Designing a minibinder against a bacterial TfoX N-terminal domain-containing protein

The target is a TfoX N-terminal domain-containing protein from bacteria.

Target sequence: MAAKTPKALDELTRTLLDRIEAHLPAGDLREAAMFGTHAVMVDEVMVIAVRKDHSLLVRVDADDDAALVARPEASRPDMGPRRSMGVGWIQVDAASLDDDGVLDFWVGQARRRFERHGPGTQPTA

Starting binder sequence: QSVIEIIWEEVKKFFGMSDEEVASNFGGSEKQLREFAKDYRDDFEKFFKERGLEKEFEKFLKEQ

Predicted complex (target, then binder):
Amino acid sequence: MAAKTPKALDELTRTLLDRIEAHLPAGDLREAAMFGTHAVMVDEVMVIAVRKDHSLLVRVDADDDAALVARPEASRPDMGPRRSMGVGWIQVDAASLDDDGVLDFWVGQARRRFERHGPGTQPTA
Amino acid sequence: QSVIEIIWEEVKKFFGMSDEEVASNFGGSEKQLREFAKDYRDDFEKFFKERGLEKEFEKFLKEQ
């Protein structure tokens, strides 16, 4: 029998998840843990995730990507050696997230993308 | 359903990606997916253990 071992969340990850969820609309949110992240899911689609190093993985509107990734707290997600996600995916540095304004901004970008496009990529026209 | 197919479908589901997006961001080859699975081995071991496929996953990691 495969034993299910509960993952213990460190306190900072739990706090970040709570802060993120406070900025999302009321409704059915679900947390999922996979690929080294703890993601917040809306309608079974990942909106934003907290990584093991407490940085955020944020899915943004592709049209806004170039301006967003240029911000000092932002970079391309490092998903392992020689693997980086591209346009539409941004990593937000953990140190910047002590500022609630920064957290609110990035949760807002994830929410904006979700509201404009829903799951996956869709044309805006 | 093979281990590769299960990994592929879980990546699609978790990130909300099409097949093309998975291939673009994570690679479309068995070798690339095996390297990805090794990078997140602890998470995948738990995932496959819950499904009774731990041995199949270990075998997959040892293939070329």
């Amino acid at each position: 029998m495969a034993a299910k071992t509960p993952k213990a969340l460190d306190e900072l990850t739990r706090t970040l998840l709570d802060r993120i969820e406070a900025h999302l609309p009321a409704g059915d949110l679900r947390e999922a843990a996979m690929f080294g992240t703890h993601a917040v899911m809306v309608d079974e689609v990942m909106v934003i995730a907290v990584r093991k190093d407490h940085s955020l993985l944020v899915r943004v509107d592709a049209d806004d990507d170039a301006a967003l990734v240029a911000r000092p707290e932002a970079s391309r997600p490092d998903m392992g050696p020689r693997r980086s996600m591209g346009v539409g995916w941004i990593q937000v540095d953990a140190a910047s997230l002590d500022d609630d304004g920064v957290l609110d901004f990035w949760v807002g970008q994830a929410r904006r993308r979700f509201e404009r496009h829903g799951p996956g990529t869709q044309p805006t026209a | 359903q093979s281990v590769i197919e299960i990994i592929w479908e879980e990546v699609k589901k978790f990130f909300g990606m099409s097949d093309e997006e998975v291939a673009s961001n994570f690679g479309g080859s068995e070798k690339q997916l095996r390297e990805f699975a090794k990078d997140y081995r602890d998470d995948f071991e738990k995932f496959f253990k819950e499904r009774g496929l731990e041995k199949e996953f270990e075998k997959f990691l040892k293939e070329q």

Every structure and effect described here is a computed prediction, not a measurement.

The first candidate changes phenylalanine 14 to leucine in the binder's first helix, and predicted affinity falls. Phe14 lies against the target's Ala32, Met34, Phe35 and Ala39, a nonpolar patch formed by strand and loop residues. With leucine, the binder cannot be placed reliably on the target. Leucine is also hydrophobic, so the patch probably needs the size or flat shape of the ring. The starting design remains the running best.

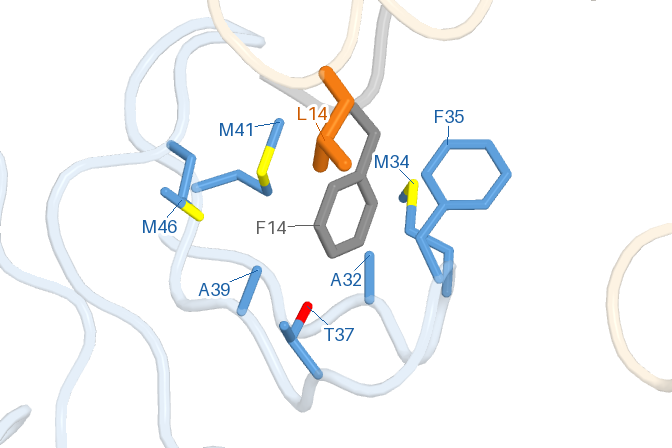
Phenylalanine 14 to leucine, with the old side chain in gray, the new one in orange, and target residues including Ala32, Met34, Phe35 and Ala39 in blue. Each close-up shows one of several predicted models, with close polar atoms joined by dashes; the text follows the consensus of the predictions, so the two can differ.

Mutating valine 11 to isoleucine, in the same helix, increases predicted affinity. Valine rests against the target's Phe35, whereas isoleucine only grazes it, and the binder's Asp43 loses a hydrogen bond to the backbone of target Gly36. These contacts do not explain the gain. The candidate becomes the running best, and Ile11 is carried forward.

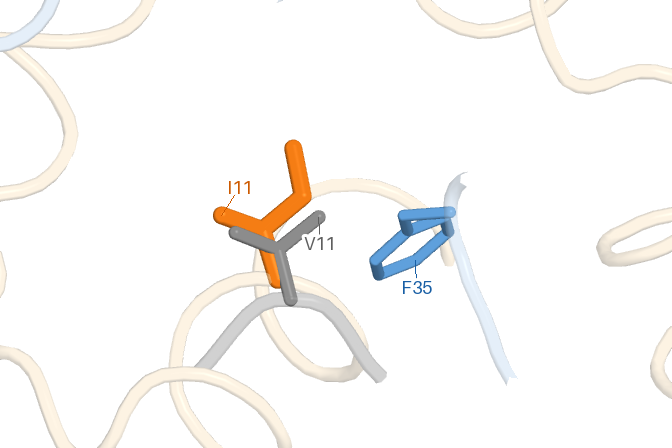
Valine 11 to isoleucine, beside the target's Phe35.

The next mutation is tyrosine 40 to histidine, in the loop between the binder's third and fourth helices, and its predicted effect is negative. Both rings sit against the target's Phe35, and histidine adds a hydrogen bond to the backbone of target Met79. Elsewhere, however, binder Phe15 parts from target Met79 and binder Phe26 from target Arg83. The new bond apparently does not make up for the lost packing, and Tyr40 stays.

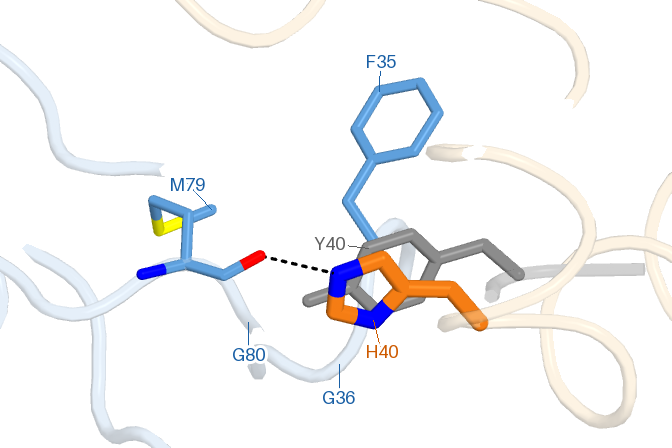
Tyrosine 40 to histidine, with the target's Phe35, Gly36, Met79 and Gly80.

Changing tyrosine 40 to asparagine makes the modelled interaction weaker. Where tyrosine presses on the target's Phe35, the short amide only brushes that residue and neighbouring Gly36. Both replacements at this position are smaller and more polar than tyrosine, which suggests that a broad aromatic surface suits it better.

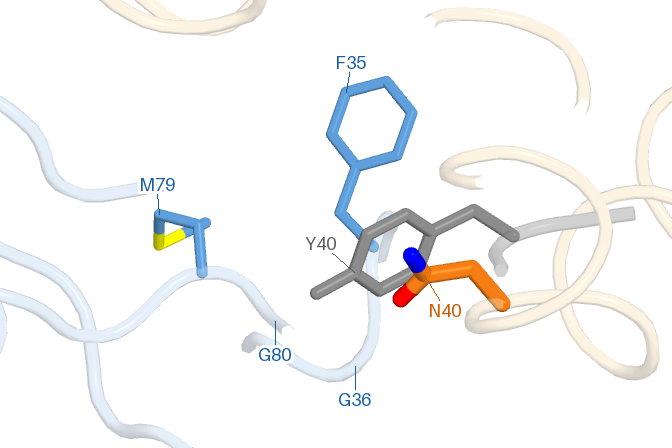
Tyrosine 40 to asparagine, near target residues Phe35, Gly36, Met79 and Gly80.

When the mutation of phenylalanine 14 to leucine is made in the binder carrying Ile11, predicted affinity falls steeply. In this running best, the ring reaches the target's Met41 and Met46 as well as Ala32, Met34, Phe35 and Ala39. The leucine variant again has no dependable binding arrangement. The smaller side chain probably cannot span such a wide patch.

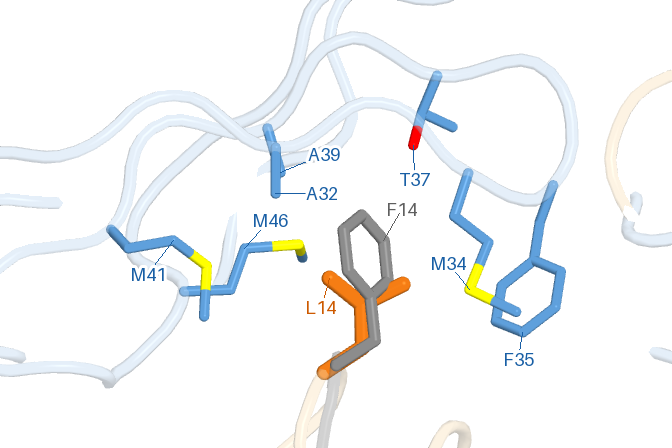
Phenylalanine 14 to leucine, among target residues including Met34, Phe35, Met41 and Met46.

Another candidate takes phenylalanine 14 to isoleucine, which is predicted to destabilize the complex greatly. The ring's contacts with the same nonpolar patch give way to a placement too uncertain to interpret. Isoleucine branches closer to the backbone than leucine but fares poorly too, so hydrophobicity alone seems insufficient here. Phe14 is kept.

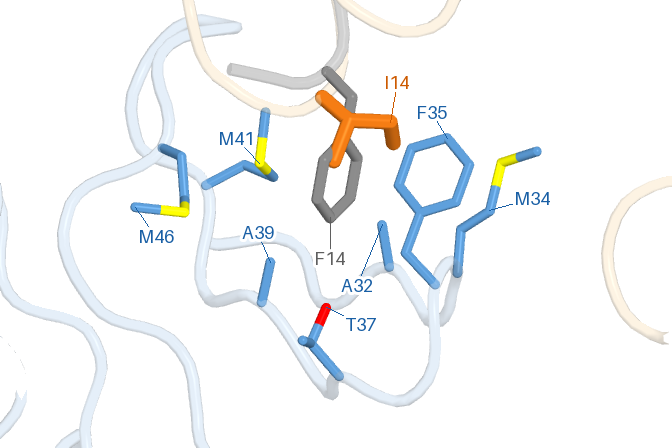
Phenylalanine 14 to isoleucine, with target residues including Ala32, Met34, Phe35 and Ala39.

With the mutation of phenylalanine 15 to methionine, at the end of the binder's first helix, predicted affinity decreases. Phe15 nestles among the target's Phe35, Met46, Met79, Met85 and Trp89, while its backbone forms a hydrogen bond with target Arg59. Methionine keeps all of these except the Met79 contact, and binder Asp43 regains its bond to the backbone of target Gly36. A slender, flexible chain probably fills this aromatic and sulfur-rich site less well than a rigid ring.

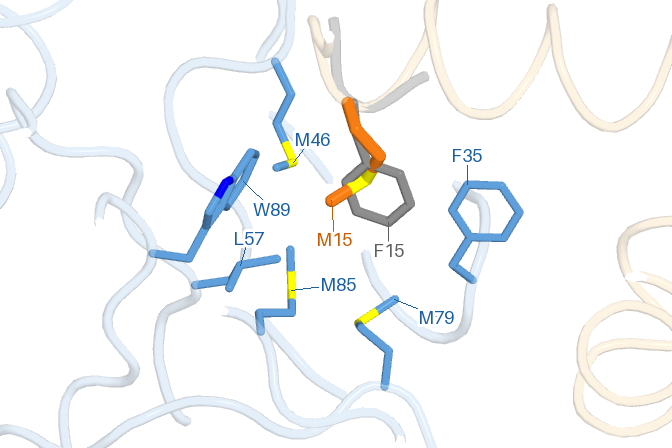
Phenylalanine 15 to methionine, with target residues including Phe35, Met46, Met79, Met85 and Trp89.

In the binder's fourth helix, changing aspartate 43 to leucine has a strongly negative predicted effect. Asp43 lies against the target's Met34 and Phe35 and forms a hydrogen bond with the Phe35 backbone. Leucine makes only glancing contact with these residues, and its side chain cannot accept a hydrogen bond. That loss probably outweighs a new contact between binder Asp39 and target Pro81. Even a hydrophobic stretch of a target can expose backbone groups that need a polar partner.

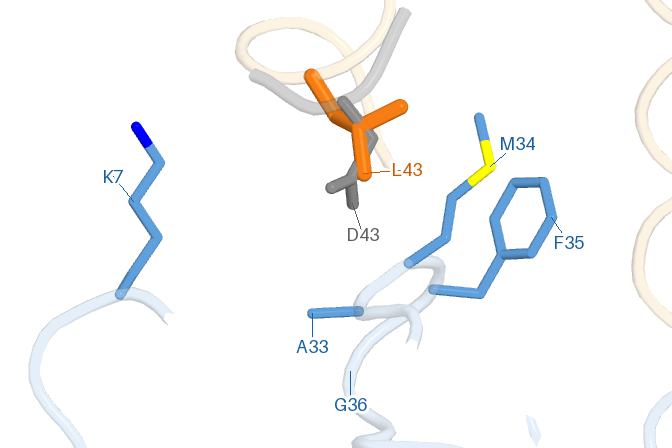
Aspartate 43 to leucine, beside target residues including Met34, Phe35 and Gly36.

Mutating the binder's phenylalanine 15 to aspartate makes the modelled interaction much weaker. The original ring sits among the target's methionines, Phe35 and Trp89, but the variant yields no trustworthy model of the complex. Burying a charge among those side chains would be costly, which may explain why aspartate carries a larger penalty than the nonpolar methionine. Phe15 remains.

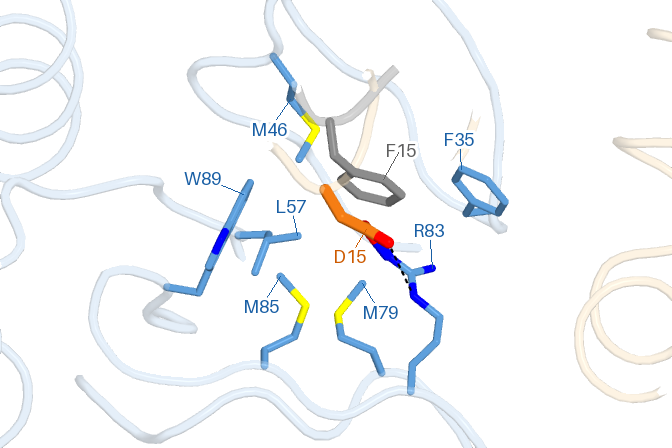
Phenylalanine 15 to aspartate, with target residues including Phe35, Met46, Met85 and Trp89.

A candidate changing aspartate 43 to phenylalanine shows a large decrease in predicted affinity. It has no reliable position on the target, so its new contacts are unknown. Like leucine, phenylalanine cannot reproduce the side-chain hydrogen bond to the backbone of target Phe35, and its bulk may also be hard to fit beside that loop.

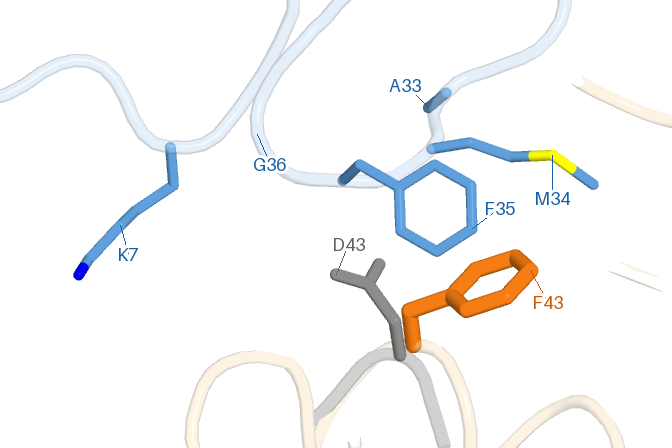
Aspartate 43 to phenylalanine, near the target's Lys7, Ala33, Met34, Phe35 and Gly36.

One position along the fourth helix, the mutation of phenylalanine 44 to threonine is predicted to destabilize the complex severely. Phe44 is among the binder rings gathered around the target's Phe35, and with threonine the binding geometry becomes uncertain. A small polar residue probably leaves a gap in that cluster, and its lower helix propensity may add to the cost. The running best still differs from the start only by Ile11.

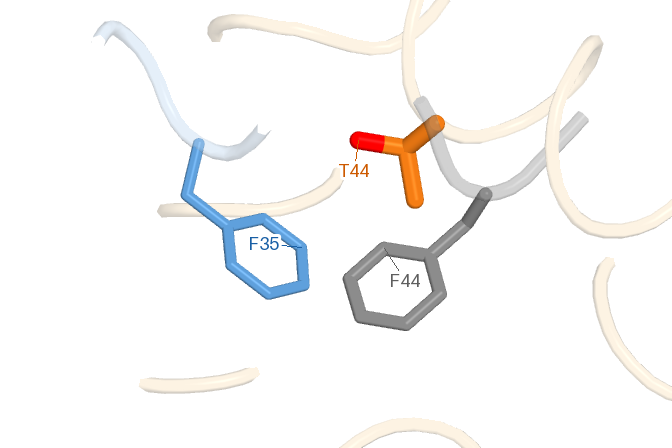
Phenylalanine 44 to threonine beside the target's Phe35, with the variant superimposed on the earlier design's pose.

Further along this helix, a candidate changes phenylalanine 47 to valine, and predicted affinity rises. Either side chain only skims the target's Met34, while the binder's Phe26 loses its contacts with target Arg83 and Met85. The contacts offer no clear reason for the improvement, although a large ring appears unnecessary at this peripheral position. Val47 joins Ile11 in the running best.

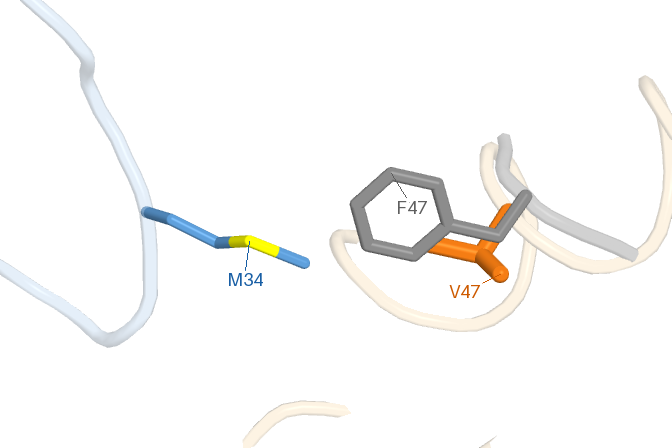
Phenylalanine 47 to valine, next to the target's Met34.

Changing glutamine 32 to methionine, in the binder's third helix, leaves predicted affinity essentially unchanged. Glutamine makes marginal contact with the target's Arg83, whereas methionine settles against target Arg82. A nonpolar chain can lie along the carbon stem of an arginine, but this contact seems to add little. The mutation is not carried forward.

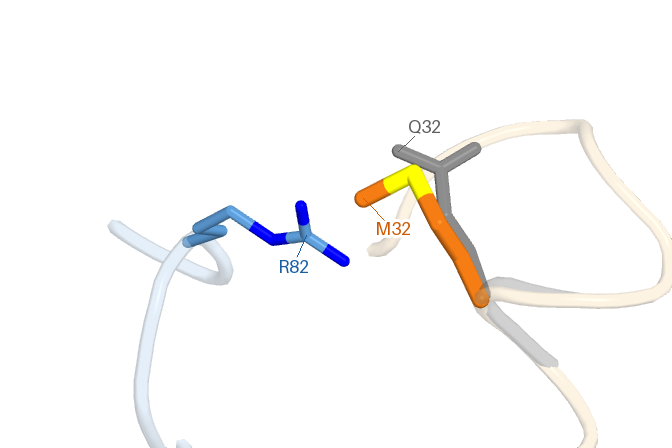
Glutamine 32 to methionine, next to the target's Arg82.

Back in the first helix, mutating glutamate 10 to phenylalanine decreases predicted affinity. The ring lies against the target's Met34 and Phe35, which glutamate hardly reaches, and binder Phe26 regains target Arg83 and Met85. In exchange, binder Phe14 loses target Ala32, and binder Phe26 and Tyr40 both lose target Met79. The added bulk may shift the binder away from a better overall fit, and Glu10 stays.

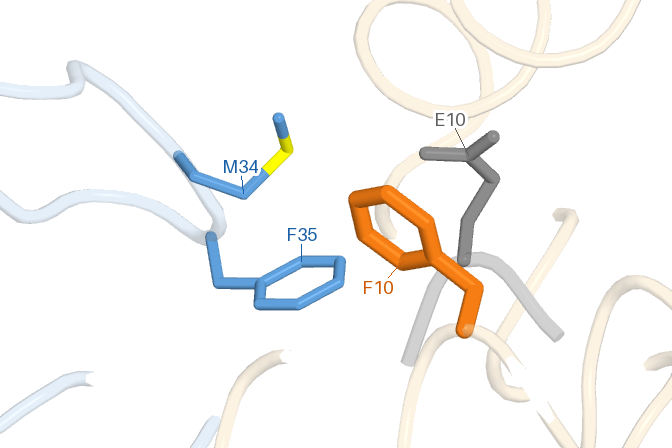
Glutamate 10 to phenylalanine, with the target's Met34 and Phe35.

The next candidate changes phenylalanine 26 to glutamate in the binder's second helix, and predicted affinity falls sharply. In the running best Phe26 rests on the target's Met79, but glutamate finds no lasting partner. The binder also loses the backbone hydrogen bond from its Phe15 to target Arg59, along with the packing of its Met17 on target Trp89 and its Asn25 on target Met85. Binder Trp8 and Ile11 now meet target Pro81, and Ile11 also meets target Phe35. Replacing this ring with a charge appears to rearrange much of the interface.

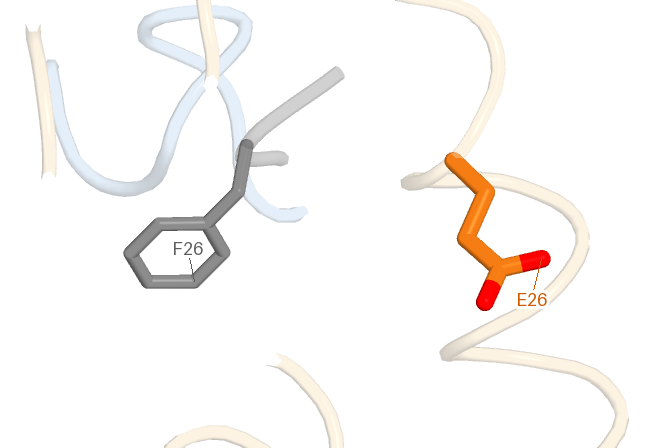
Phenylalanine 26 to glutamate, with the old binder superimposed on the new pose and no target residue near enough to be drawn.

With the mutation of the binder's phenylalanine 14 to tryptophan, the modelled interaction gets far weaker. Tryptophan retains the contacts with the target's Ala32, Met34, Phe35, Ala39, Met41 and Met46 and adds Ala33, so lost contacts do not explain the result. The larger ring may crowd the site. Together with the leucine and isoleucine candidates, this suggests a patch closely matched to phenylalanine in size and shape.

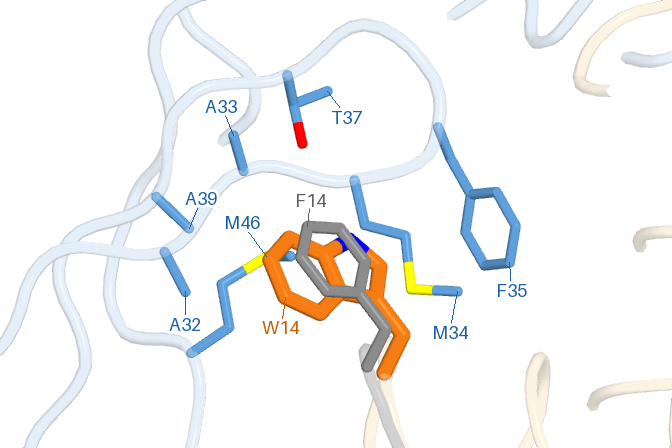
Phenylalanine 14 to tryptophan, among target residues including Ala32, Ala33, Met34 and Phe35.

Changing asparagine 25 to methionine, in the second helix, is predicted to stabilize the complex. Asn25 contacts the target's Met85 and forms a hydrogen bond with the backbone of target Gly86. Methionine gives up both and lies against target Met79 and Arg83. Binder Phe26 moves from target Met79 to Arg83, binder Phe36 picks up Met79, and binder Ile11 closes on target Phe35. A flexible nonpolar chain seems to improve packing along the target's loop enough to outweigh the lost bond. The running best now carries Ile11, Met25 and Val47.

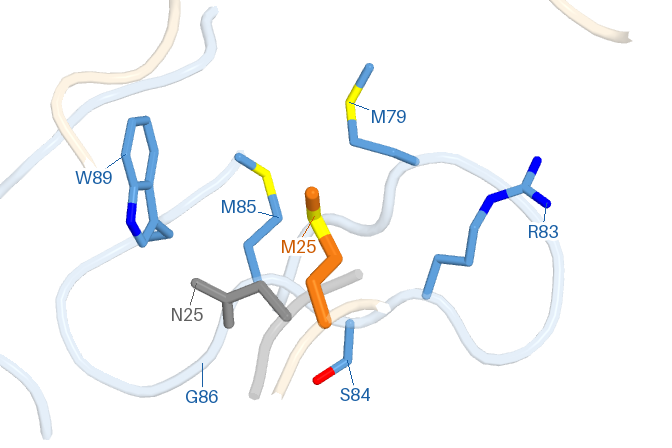
Asparagine 25 to methionine, with target residues including Met79, Arg83, Met85 and Gly86.

For the mutation of the binder's aspartate 43 to lysine, the predicted effect is strongly negative. Lysine still contacts the target's Met34 but loses both the packing and the backbone hydrogen bond with target Phe35. Binder Met25 trades target Arg83 for packing and a backbone hydrogen bond with Ser84, and binder Gln32 reaches target Arg82. Meanwhile, binder Phe15 and Met17 lose target Met79 and Trp89, respectively. None of the side chains tried in place of Asp43 can accept a hydrogen bond, a likely shared reason for their large penalties.

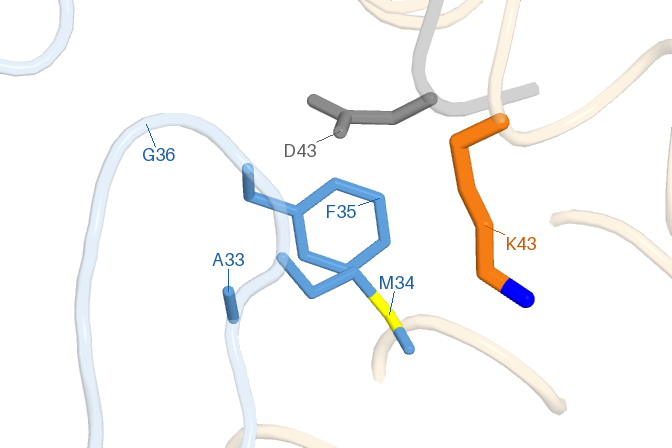
Aspartate 43 to lysine, beside the target's Ala33, Met34, Phe35 and Gly36.

In the third helix, a candidate takes phenylalanine 36 to leucine, and predicted affinity decreases. Phe36 bridges the target's loops, touching Phe35 on one side and Met79 and Arg83 on the other, whereas leucine reaches only Arg83. Binder Met25 shifts from target Arg83 to Met85, and binder Phe26 and Phe44 gain target Met79 and Met34, respectively. These adjustments apparently cannot replace the bridging ring, and Phe36 is kept.

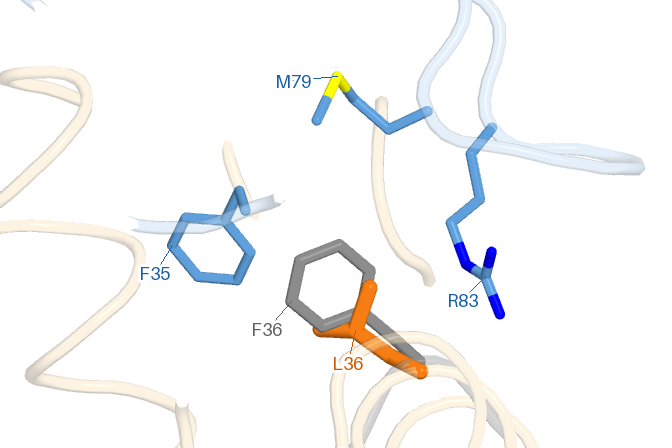
Phenylalanine 36 to leucine, with the target's Phe35, Met79 and Arg83.

The best design overall combines valine 11 to isoleucine, asparagine 25 to methionine and phenylalanine 47 to valine. Its predicted affinity is far higher than that of the starting design, and its interface is modelled with confidence.

Final binder sequence: QSVIEIIWEEIKKFFGMSDEEVASMFGGSEKQLREFAKDYRDDFEKVFKERGLEKEFEKFLKEQ

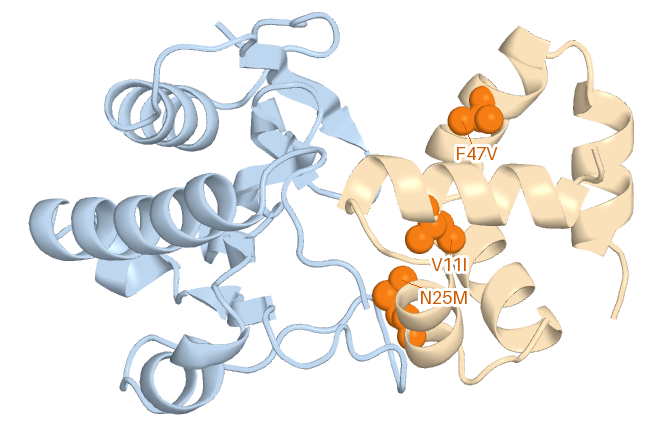
The whole final complex, with the target in pale blue, the binder in pale orange and the side chains that differ from the start as orange spheres.

Against this target, the predictions favor a binder that surrounds the target's Phe35 and the nearby methionines with well-fitted aromatic rings. On the binder, that means phenylalanine at positions 14, 15, 36 and 44 and tyrosine at 40, with Met25 and Phe26 facing the target loop that carries Met79 and Arg83. They also favor a short hydrogen bond acceptor, aspartate, at binder position 43 to meet the backbone of target Phe35. Isoleucine at 11 and valine at 47 are preferred for reasons the contacts leave unclear. The final model retains salt bridges from binder Glu21 to target Arg59 and from binder Asp39 to target Arg83, although no candidate tests them.

The predictions disfavor shrinking the binder's central rings, enlarging Phe14 to tryptophan, placing a negative charge at 15 or 26, adding a ring at 10, or making position 43 nonpolar or positive. Extra contacts alone do not ensure higher predicted affinity; what seems to matter is that each side chain matches the shape and polarity of the surface it meets.